An arginine on one strand of this bacterial toxin offers a positive charge to anything that docks beside it. The toxin is the target here, and the binder is a nanobody of 125 residues.

Target: MKSKIIYRFDPEKNTLLINKRGISFEEIISILEATGPIDVISHPNIKKYPKQEMYVIEIDSYIYLVPFVREKNSIFLKTVFPSRKATKKYLSEVIKYV

Starting design: EVQLLESGGGLVQPGGSLRLSCAASGRTSRIYAMGWFRQAPGKGREFVATIRWSYGYTYYGDSVKGRFTISRDNSKNTAYLQMNSLRAEDTAVYYCAAAEYPYGLAREPDEYDYWGQGTQVTVSS

Predicted complex (target, then binder):
């Protein structure tokens, strides 16, 4: 049986994200732990980011992509950015089941 | 945890169809994804299909894409695998699996926390 996921991040990057976007990795982790991501997808730029996958997360009716790399016992979150393309794909018809 | 019970396996002719079911019981409220894997004699477990439990997004292994369809009925805590256009190489024990945590794309066995006992599918004339 696997342990609960441990999330890690760079504190300096977190400060930049708070200042730039008003979003912290702590907020992202809270969402991941409470409801989980909508989806997990491959990073579209495989050439530049061959080992990165991304969580698909909704915040305030917009989709944010959260690139991460899998470590042995943890997930390292790299950054977070909004995506108009993903917002169209994932929020054009959202049906949540219990 | 979570207990998984597969059903629907059997013997079928090439070109035929089968529908597998996987009923989940126990603490099912935190299931992130359900998947199907298969294992032919002398081989490792091969990824077949996975579905994100809450939102329904599906992904398939290359060898079955276009022929197999994964679906779910959350009211019954059950995942289904509709297998059409069956071929001899689809012969295997099919395992249902459930992931509680989103470790990755859910295409690898080590991303799944709970496993069923398997159901045999044999495609033969």
């Amino acid at each position: 049986m696997k342990s609960k996921i441990i999330y890690r991040f760079d504190p300096e990057k977190n400060t930049l994200l708070i200042n730039k976007r008003g979003i912290s990795f702590e907020e992202i982790i809270s969402i991941l732990e409470a409801t989980g991501p909508i989806d997990v997808i491959s990073h579209p730029n495989i050439k530049k980011y061959p080992k990165q996958e991304m969580y698909v997360i909704e915040i305030d009716s917009y989709i944010y992509l959260v690139p991460f790399v899998r470590e042995k016992n943890s997930i390292f979150l790299k950054t977070v950015f909004p995506s108009r393309k993903a917002t169209k794909k994932y929020l054009s018809e959202v049906i949540k089941y219990v | 945890e979570v207990q998984l019970l597969e059903s629907g396996g059997g013997l079928v002719q090439p070109g035929g169809s089968l529908r597998l079911s996987c009923a989940a019981s126990g603490r099912t409220s935190r299931i992130y994804a359900m998947g199907w894997f298969r294992q032919a004699p002398g081989k490792g477990r091969e990824f077949v299909a996975t579905i994100r439990w809450s939102y329904g997004y599906t992904y398939y292994g290359d060898s079955v894409k276009g022929r197999f369809t994964i679906s779910r009925d959350n009211s019954k805590n059950t995942a289904y695998l509709q297998m059409n256009s069956l071929r001899a190489e689809d012969t295997a024990v099919y395992y249902c699996a459930a992931a509680e945590y989103p470790y990755g794309l859910a295409r690898e066995p080590d991303e799944y926390d709970y496993w069923g006992q398997g159901t045999q599918v044999t495609v033969s004339s």

Numbering is sequential along each chain, not by an antibody scheme. All structures and binding changes here are a model's predictions rather than observations.

That arginine, target R70, starts out in salt bridges with binder D110 and E111, both in CDR3. Binder residues 101 to 103 lie along the target's N-terminal stretch, while R52 and Y59 in CDR2 engage target D39. Each variant is built on the working design, the best so far, and compared with it.

## Variant 1: positions 54 and 57

Do S54->N and Y57->F in CDR2 do anything to binding?

Prediction: Yes, they strengthen it. N54 brushes target T35, where serine had no steady partner. F57, lacking tyrosine's hydroxyl, keeps the contact with target Y90 and adds D39. CDR3 contacts shift too, with binder D113 gaining a salt bridge to target K2. Neither edit can be credited alone, and both enter the working design.

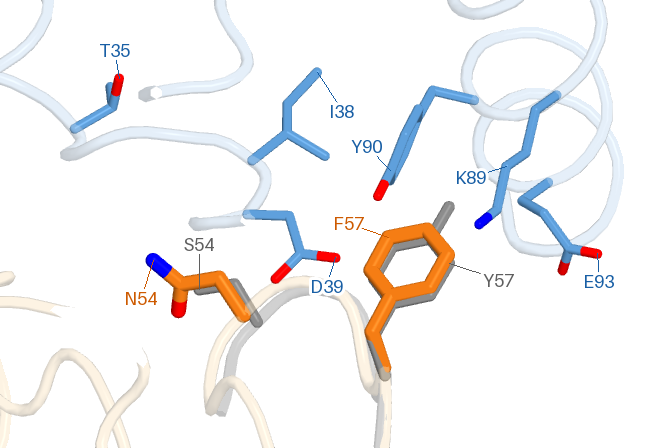
S54->N and Y57->F near target T35, D39 and Y90, with old side chains gray, new ones orange and target residues blue. These views use one predicted model apiece and draw its polar contacts as dashes; the text counts only contacts that most of the models share.

## Variant 2: position 30

Does binding survive R30->S in CDR1 intact?

Prediction: Yes, intact. Neither side chain holds a steady target contact, so this charge seems dispensable. The working design keeps R30.

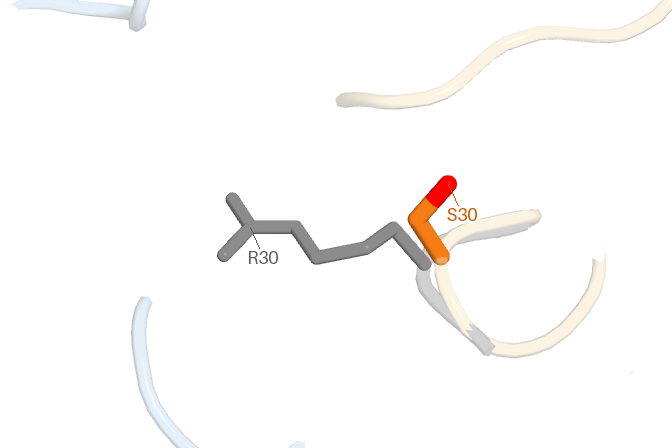
R30->S, with no target residue near enough to draw.

## Variant 3: position 102

Following P102->M in CDR3, how does the binder compare with the working design?

Prediction: It binds worse. Methionine keeps the contact with target P37 and the backbone hydrogen bond to target Y55, but rests against V40 instead of that tyrosine. Binder D110 also loses hold of target R70. A flexible chain may fit here less well than a ring, and P102 stays.

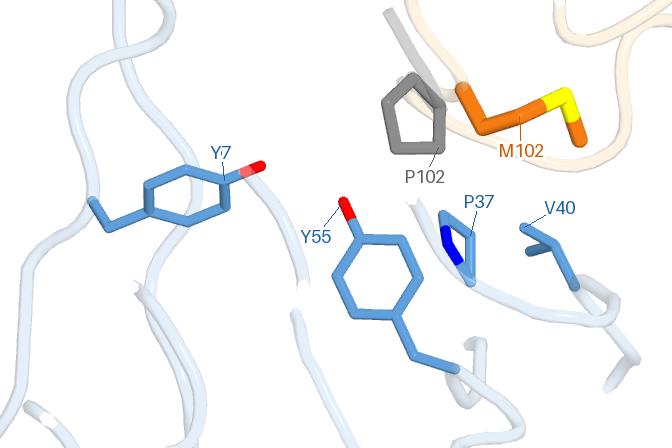
P102->M among target Y7, P37, V40 and Y55.

## Variant 4: positions 55 and 101

Do Y55->H in CDR2 and Y101->I in CDR3 affect binding?

Prediction: Yes, they weaken it greatly. The binder's tyrosines lay against target I38 and I5 respectively, and the variant cannot be placed reliably. Losing aromatic cover over these isoleucines may matter, but either edit could be responsible. Both are dropped.

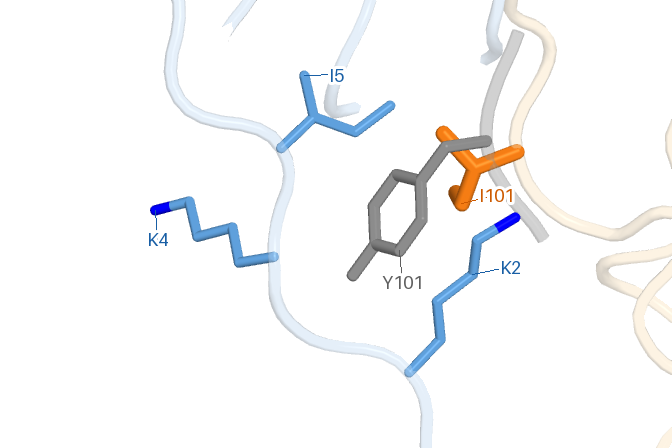
Y101->I beside target K2, K4 and I5.

## Variant 5: position 104

Does binding come through G104->L in CDR3 intact?

Prediction: No, it weakens sharply. Glycine grazes target V40, E53 and F68, and with leucine no dependable complex emerges. There may be no room for a side chain, or the loop may need glycine's backbone freedom. G104 stays.

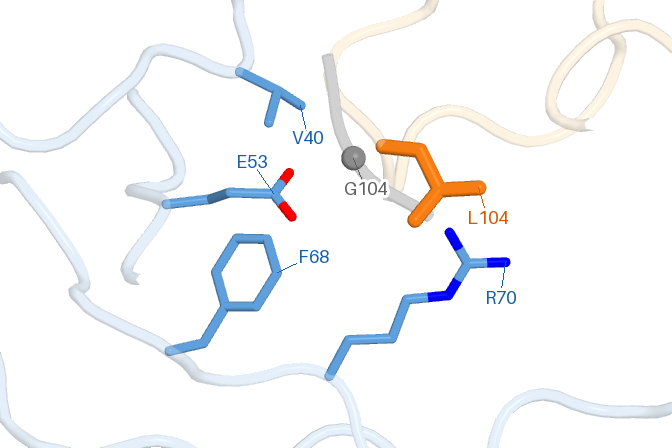
G104->L facing target V40, E53, F68 and R70.

## Variant 6: positions 52 and 103

With R52->L in CDR2 and Y103->N in CDR3, how does the binder compare?

Prediction: It binds far worse, and its placement is uncertain. Leucine cannot reproduce arginine's salt bridge to target D39 or its hydrogen bond to the V40 backbone. Asparagine offers less surface than tyrosine to target I5 and R70. The two effects cannot be separated, and neither edit is kept.

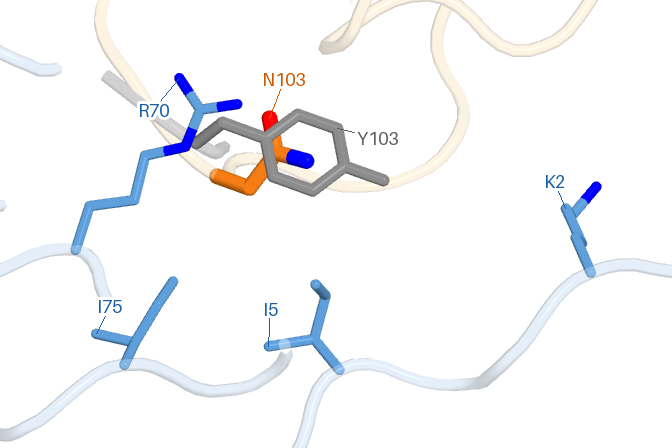
Y103->N near target K2, I5, R70 and I75.

## Variant 7: position 103

Does Y103->W do anything to binding?

Prediction: Yes, it strengthens it greatly. Tryptophan retains tyrosine's contacts with target I5 and R70 and extends to N73, S74 and I75. Its broader ring probably fills this hollow more completely, outweighing the loss of binder D113's salt bridge to target K2. W103 joins the working design.

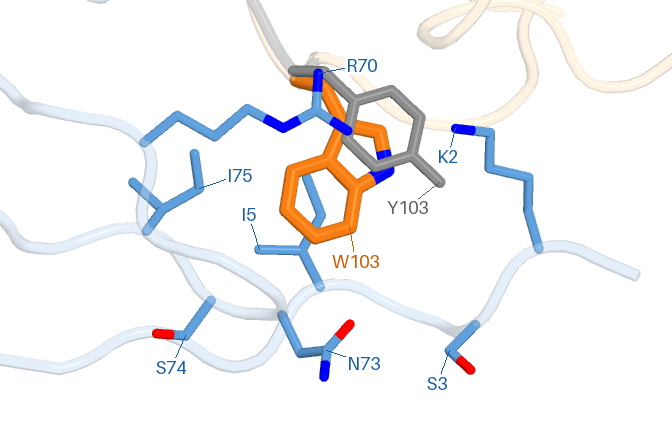
Y103->W amid target I5, R70, N73, S74 and I75.

## Variant 8: positions 52 and 112

Does binding survive R52->Y in CDR2 and Y112->D in CDR3?

Prediction: No, it weakens severely, leaving no trustworthy docking. Once again the positive partner of target D39 is removed, which makes that a plausible cause. Binder Y112 only skimmed target K2, but its replacement could matter too. Both edits are discarded.

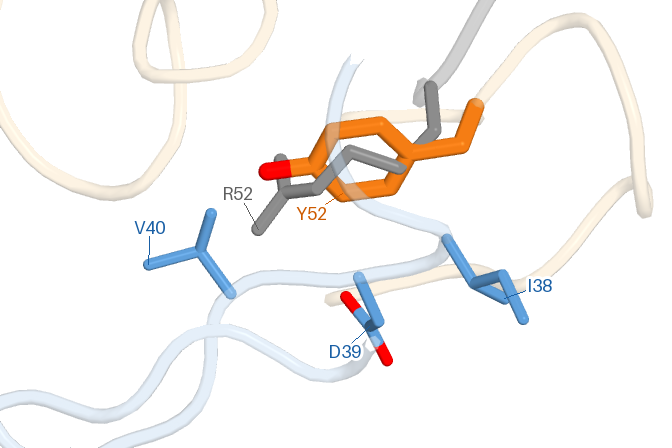
R52->Y beside target I38, D39 and V40.

## Variant 9: position 102

Following P102->W, how does the binder compare with the working design?

Prediction: It binds better. Tryptophan preserves proline's contacts with target I5, P37 and Y55, including the backbone hydrogen bond. It also reaches target G36 and hydrogen bonds to Y7. Unlike methionine, it offers a rigid ring with a hydrogen bond donor, which seems to suit this patch. W102 is carried forward.

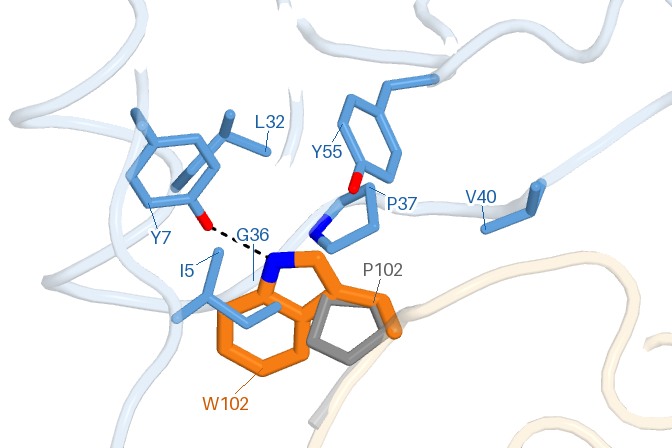
P102->W among target I5, Y7, G36, P37 and Y55.

## Variant 10: positions 100 and 104

Do E100->A and G104->K in CDR3 change binding?

Prediction: Yes, they weaken it greatly, and the model cannot settle on a complex. E100 merely grazed target M1, whereas lysine brings bulk to the spot by target V40, E53 and F68 where leucine fared poorly. That suggests lysine is the cause without proving it. Neither edit is retained.

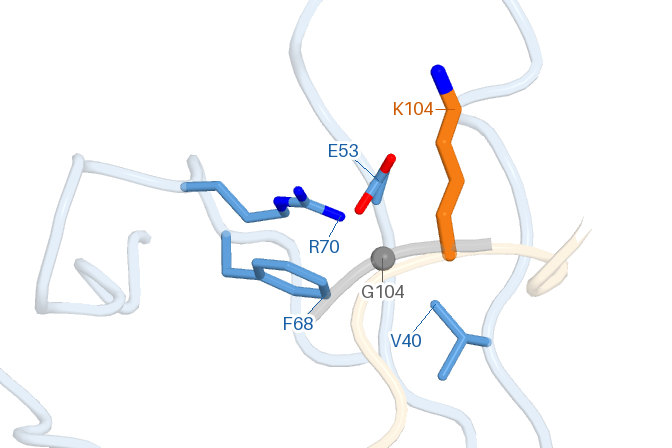
G104->K near target V40, E53, F68 and R70.

## Variant 11: position 110

Does binding survive D110->F in CDR3 intact?

Prediction: Yes, intact. The salt bridge to target R70 gives way to a ring resting against that arginine, and the binder's backbone gains hydrogen bonds to target K2 and R70. Aromatic rings can pair well with arginine, so the exchange may balance out. D110 remains.

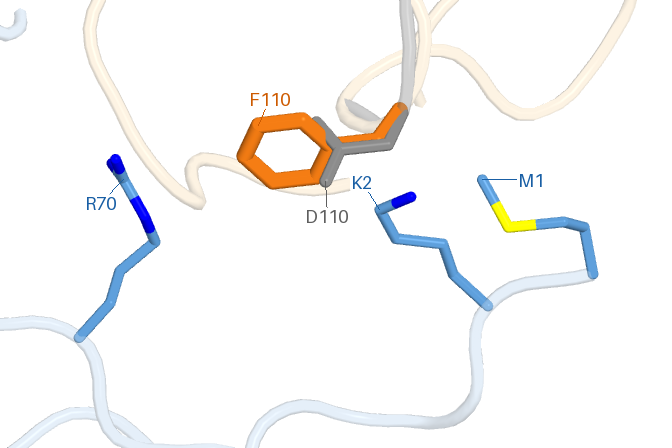
D110->F beside target M1, K2 and R70.

## Variant 12: position 27

After R27->K in CDR1, how does the binder compare?

Prediction: It binds comparably. The positive charge is preserved, and neither residue steadily engages the target. The working design is unchanged.

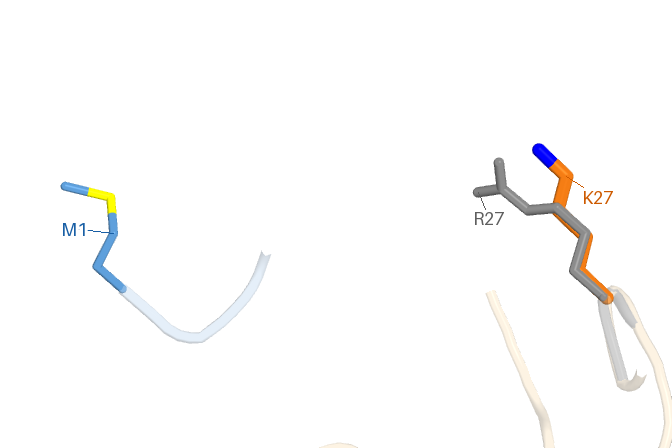
R27->K with target M1 nearby.

## Variant 13: position 103

Does the reversal W103->Y do anything to binding?

Prediction: Yes, it weakens it. Tyrosine still meets target I5, R70 and I75 but falls short of N73 and S74. This supports the idea that tryptophan's reach matters, and W103 stays.

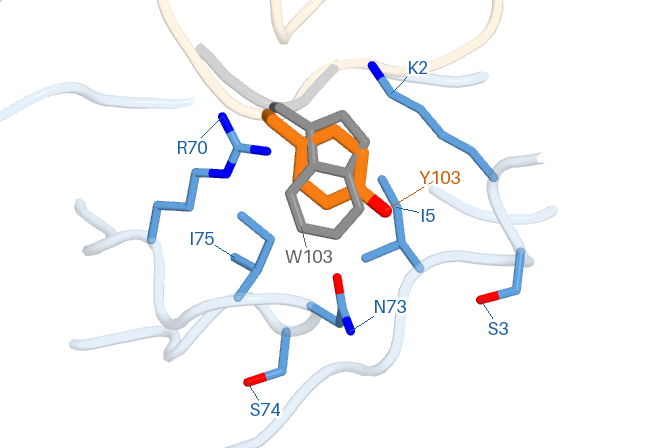
W103->Y amid target I5, R70, N73, S74 and I75.

## Variant 14: position 100

Does binding come through E100->L intact?

Prediction: Yes, intact. Only a faint contact with target M1 disappears. The glutamate looks dispensable, which points further toward lysine as the cause in variant 10. The edit is not adopted.

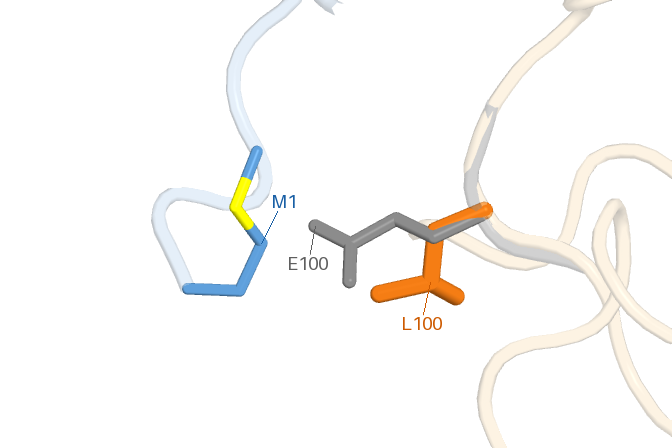
E100->L near target M1.

## Variant 15: position 112

Following Y112->G, how does the binder compare with the working design?

Prediction: It binds far worse, with no reliable placement. Target contacts do not explain this, since Y112 has no steady ones in the working design. The ring may support the shape of CDR3, which would also fit variant 8 and leaves the role of R52 there unresolved. Y112 stays.

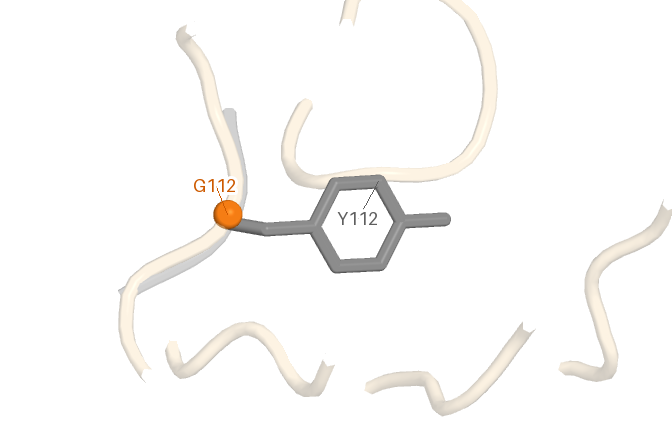
Y112->G laid onto the earlier design's pose, with no target residue close enough to show.

## Variant 16: position 103

Does W103->I affect binding?

Prediction: Yes, it weakens it. Like tyrosine, isoleucine touches target I5, R70 and I75 while missing N73 and S74. Being hydrophobic is apparently not enough without tryptophan's breadth, so W103 is retained.

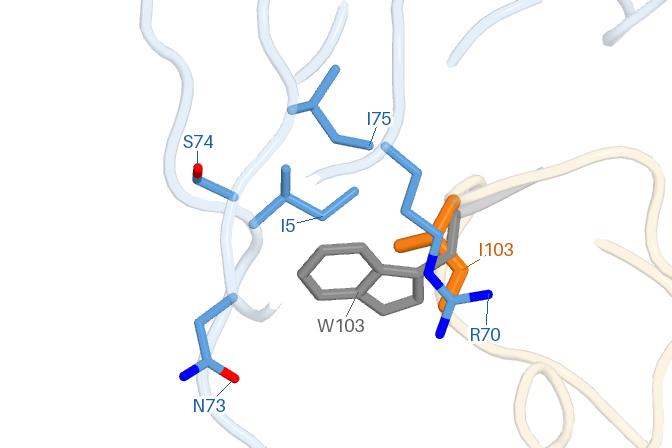
W103->I among target I5, R70, N73, S74 and I75.

## Variant 17: position 27

Does binding survive R27->W intact?

Prediction: Yes, intact. Tryptophan, like arginine, finds no steady partner, although binder Y32 picks up a contact with target V40. Extra bulk seems to add nothing this far from the interface, and R27 stays.

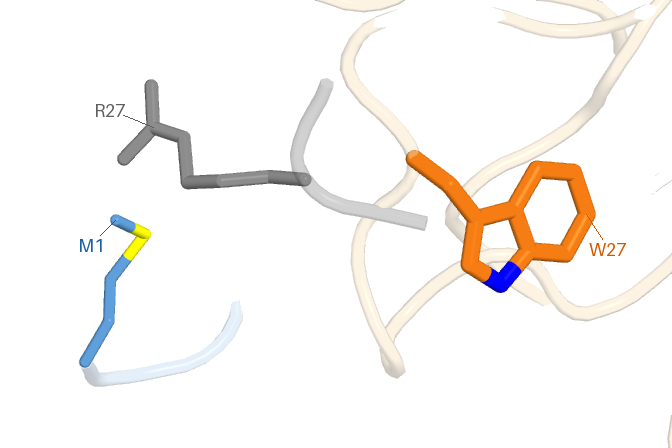
R27->W with target M1 nearby.

## Variant 18: position 104

With G104->K alone, how does the binder compare?

Prediction: It binds far worse. In place of glycine's light contacts with target V40, E53 and F68, lysine lies against R70, and binder D110 loses its salt bridge to that arginine. Charge repulsion may contribute, but uncharged leucine also fared poorly, so crowding or loop strain is the likelier shared cause. G104 stays.

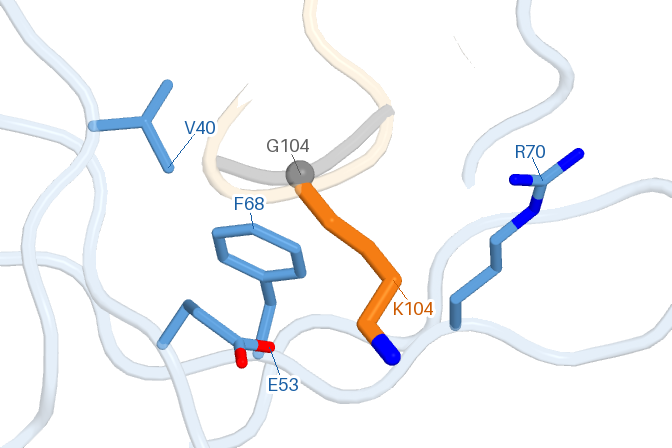
G104->K facing target V40, E53, F68 and R70.

## What the target favors

The best design overall comes from variant 9 and carries S54->N, Y57->F, P102->W and Y103->W. It is predicted to bind far better than the start, with a confidently modelled interface.

Final design: EVQLLESGGGLVQPGGSLRLSCAASGRTSRIYAMGWFRQAPGKGREFVATIRWNYGFTYYGDSVKGRFTISRDNSKNTAYLQMNSLRAEDTAVYYCAAAEYWWGLAREPDEYDYWGQGTQVTVSS

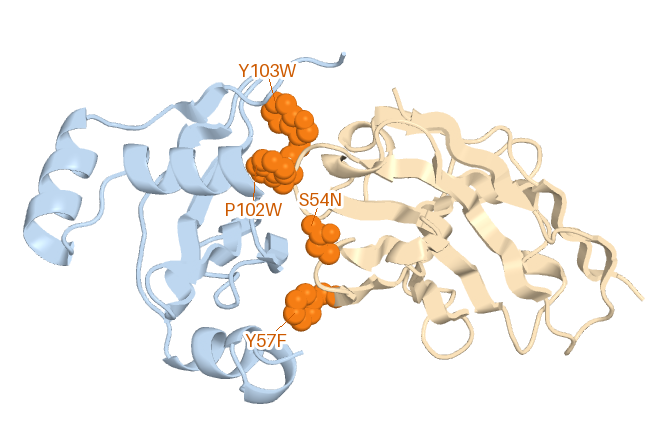
The whole final complex, with the target pale blue, the binder pale orange and side chains that differ from the start as orange spheres.

The predictions favor tryptophans side by side in CDR3. Binder W102 covers target I5, G36, P37 and Y55 and hydrogen bonds to Y7, while W103 spans target I5, R70 and N73 to I75. Next to them, binder Y101 lines the target's N-terminal stretch, and L105 meets target V40, I41 and E53.

In CDR2, the favored arrangement has R52 and Y59 bonding to target D39, with aromatic rings at 55 and 57 against target I38 and Y90. The evidence for 52, 55, 57 and 101 comes only from paired edits, and 59 and 105 are untested. Binder position 110 can meet target R70 with either an acid or an aromatic ring, and positions 27, 30 and 100 tolerate the changes tried.

The predictions argue against methionine at 102, anything smaller than tryptophan at 103, a bulky side chain in place of G104, and stripping the ring from Y112.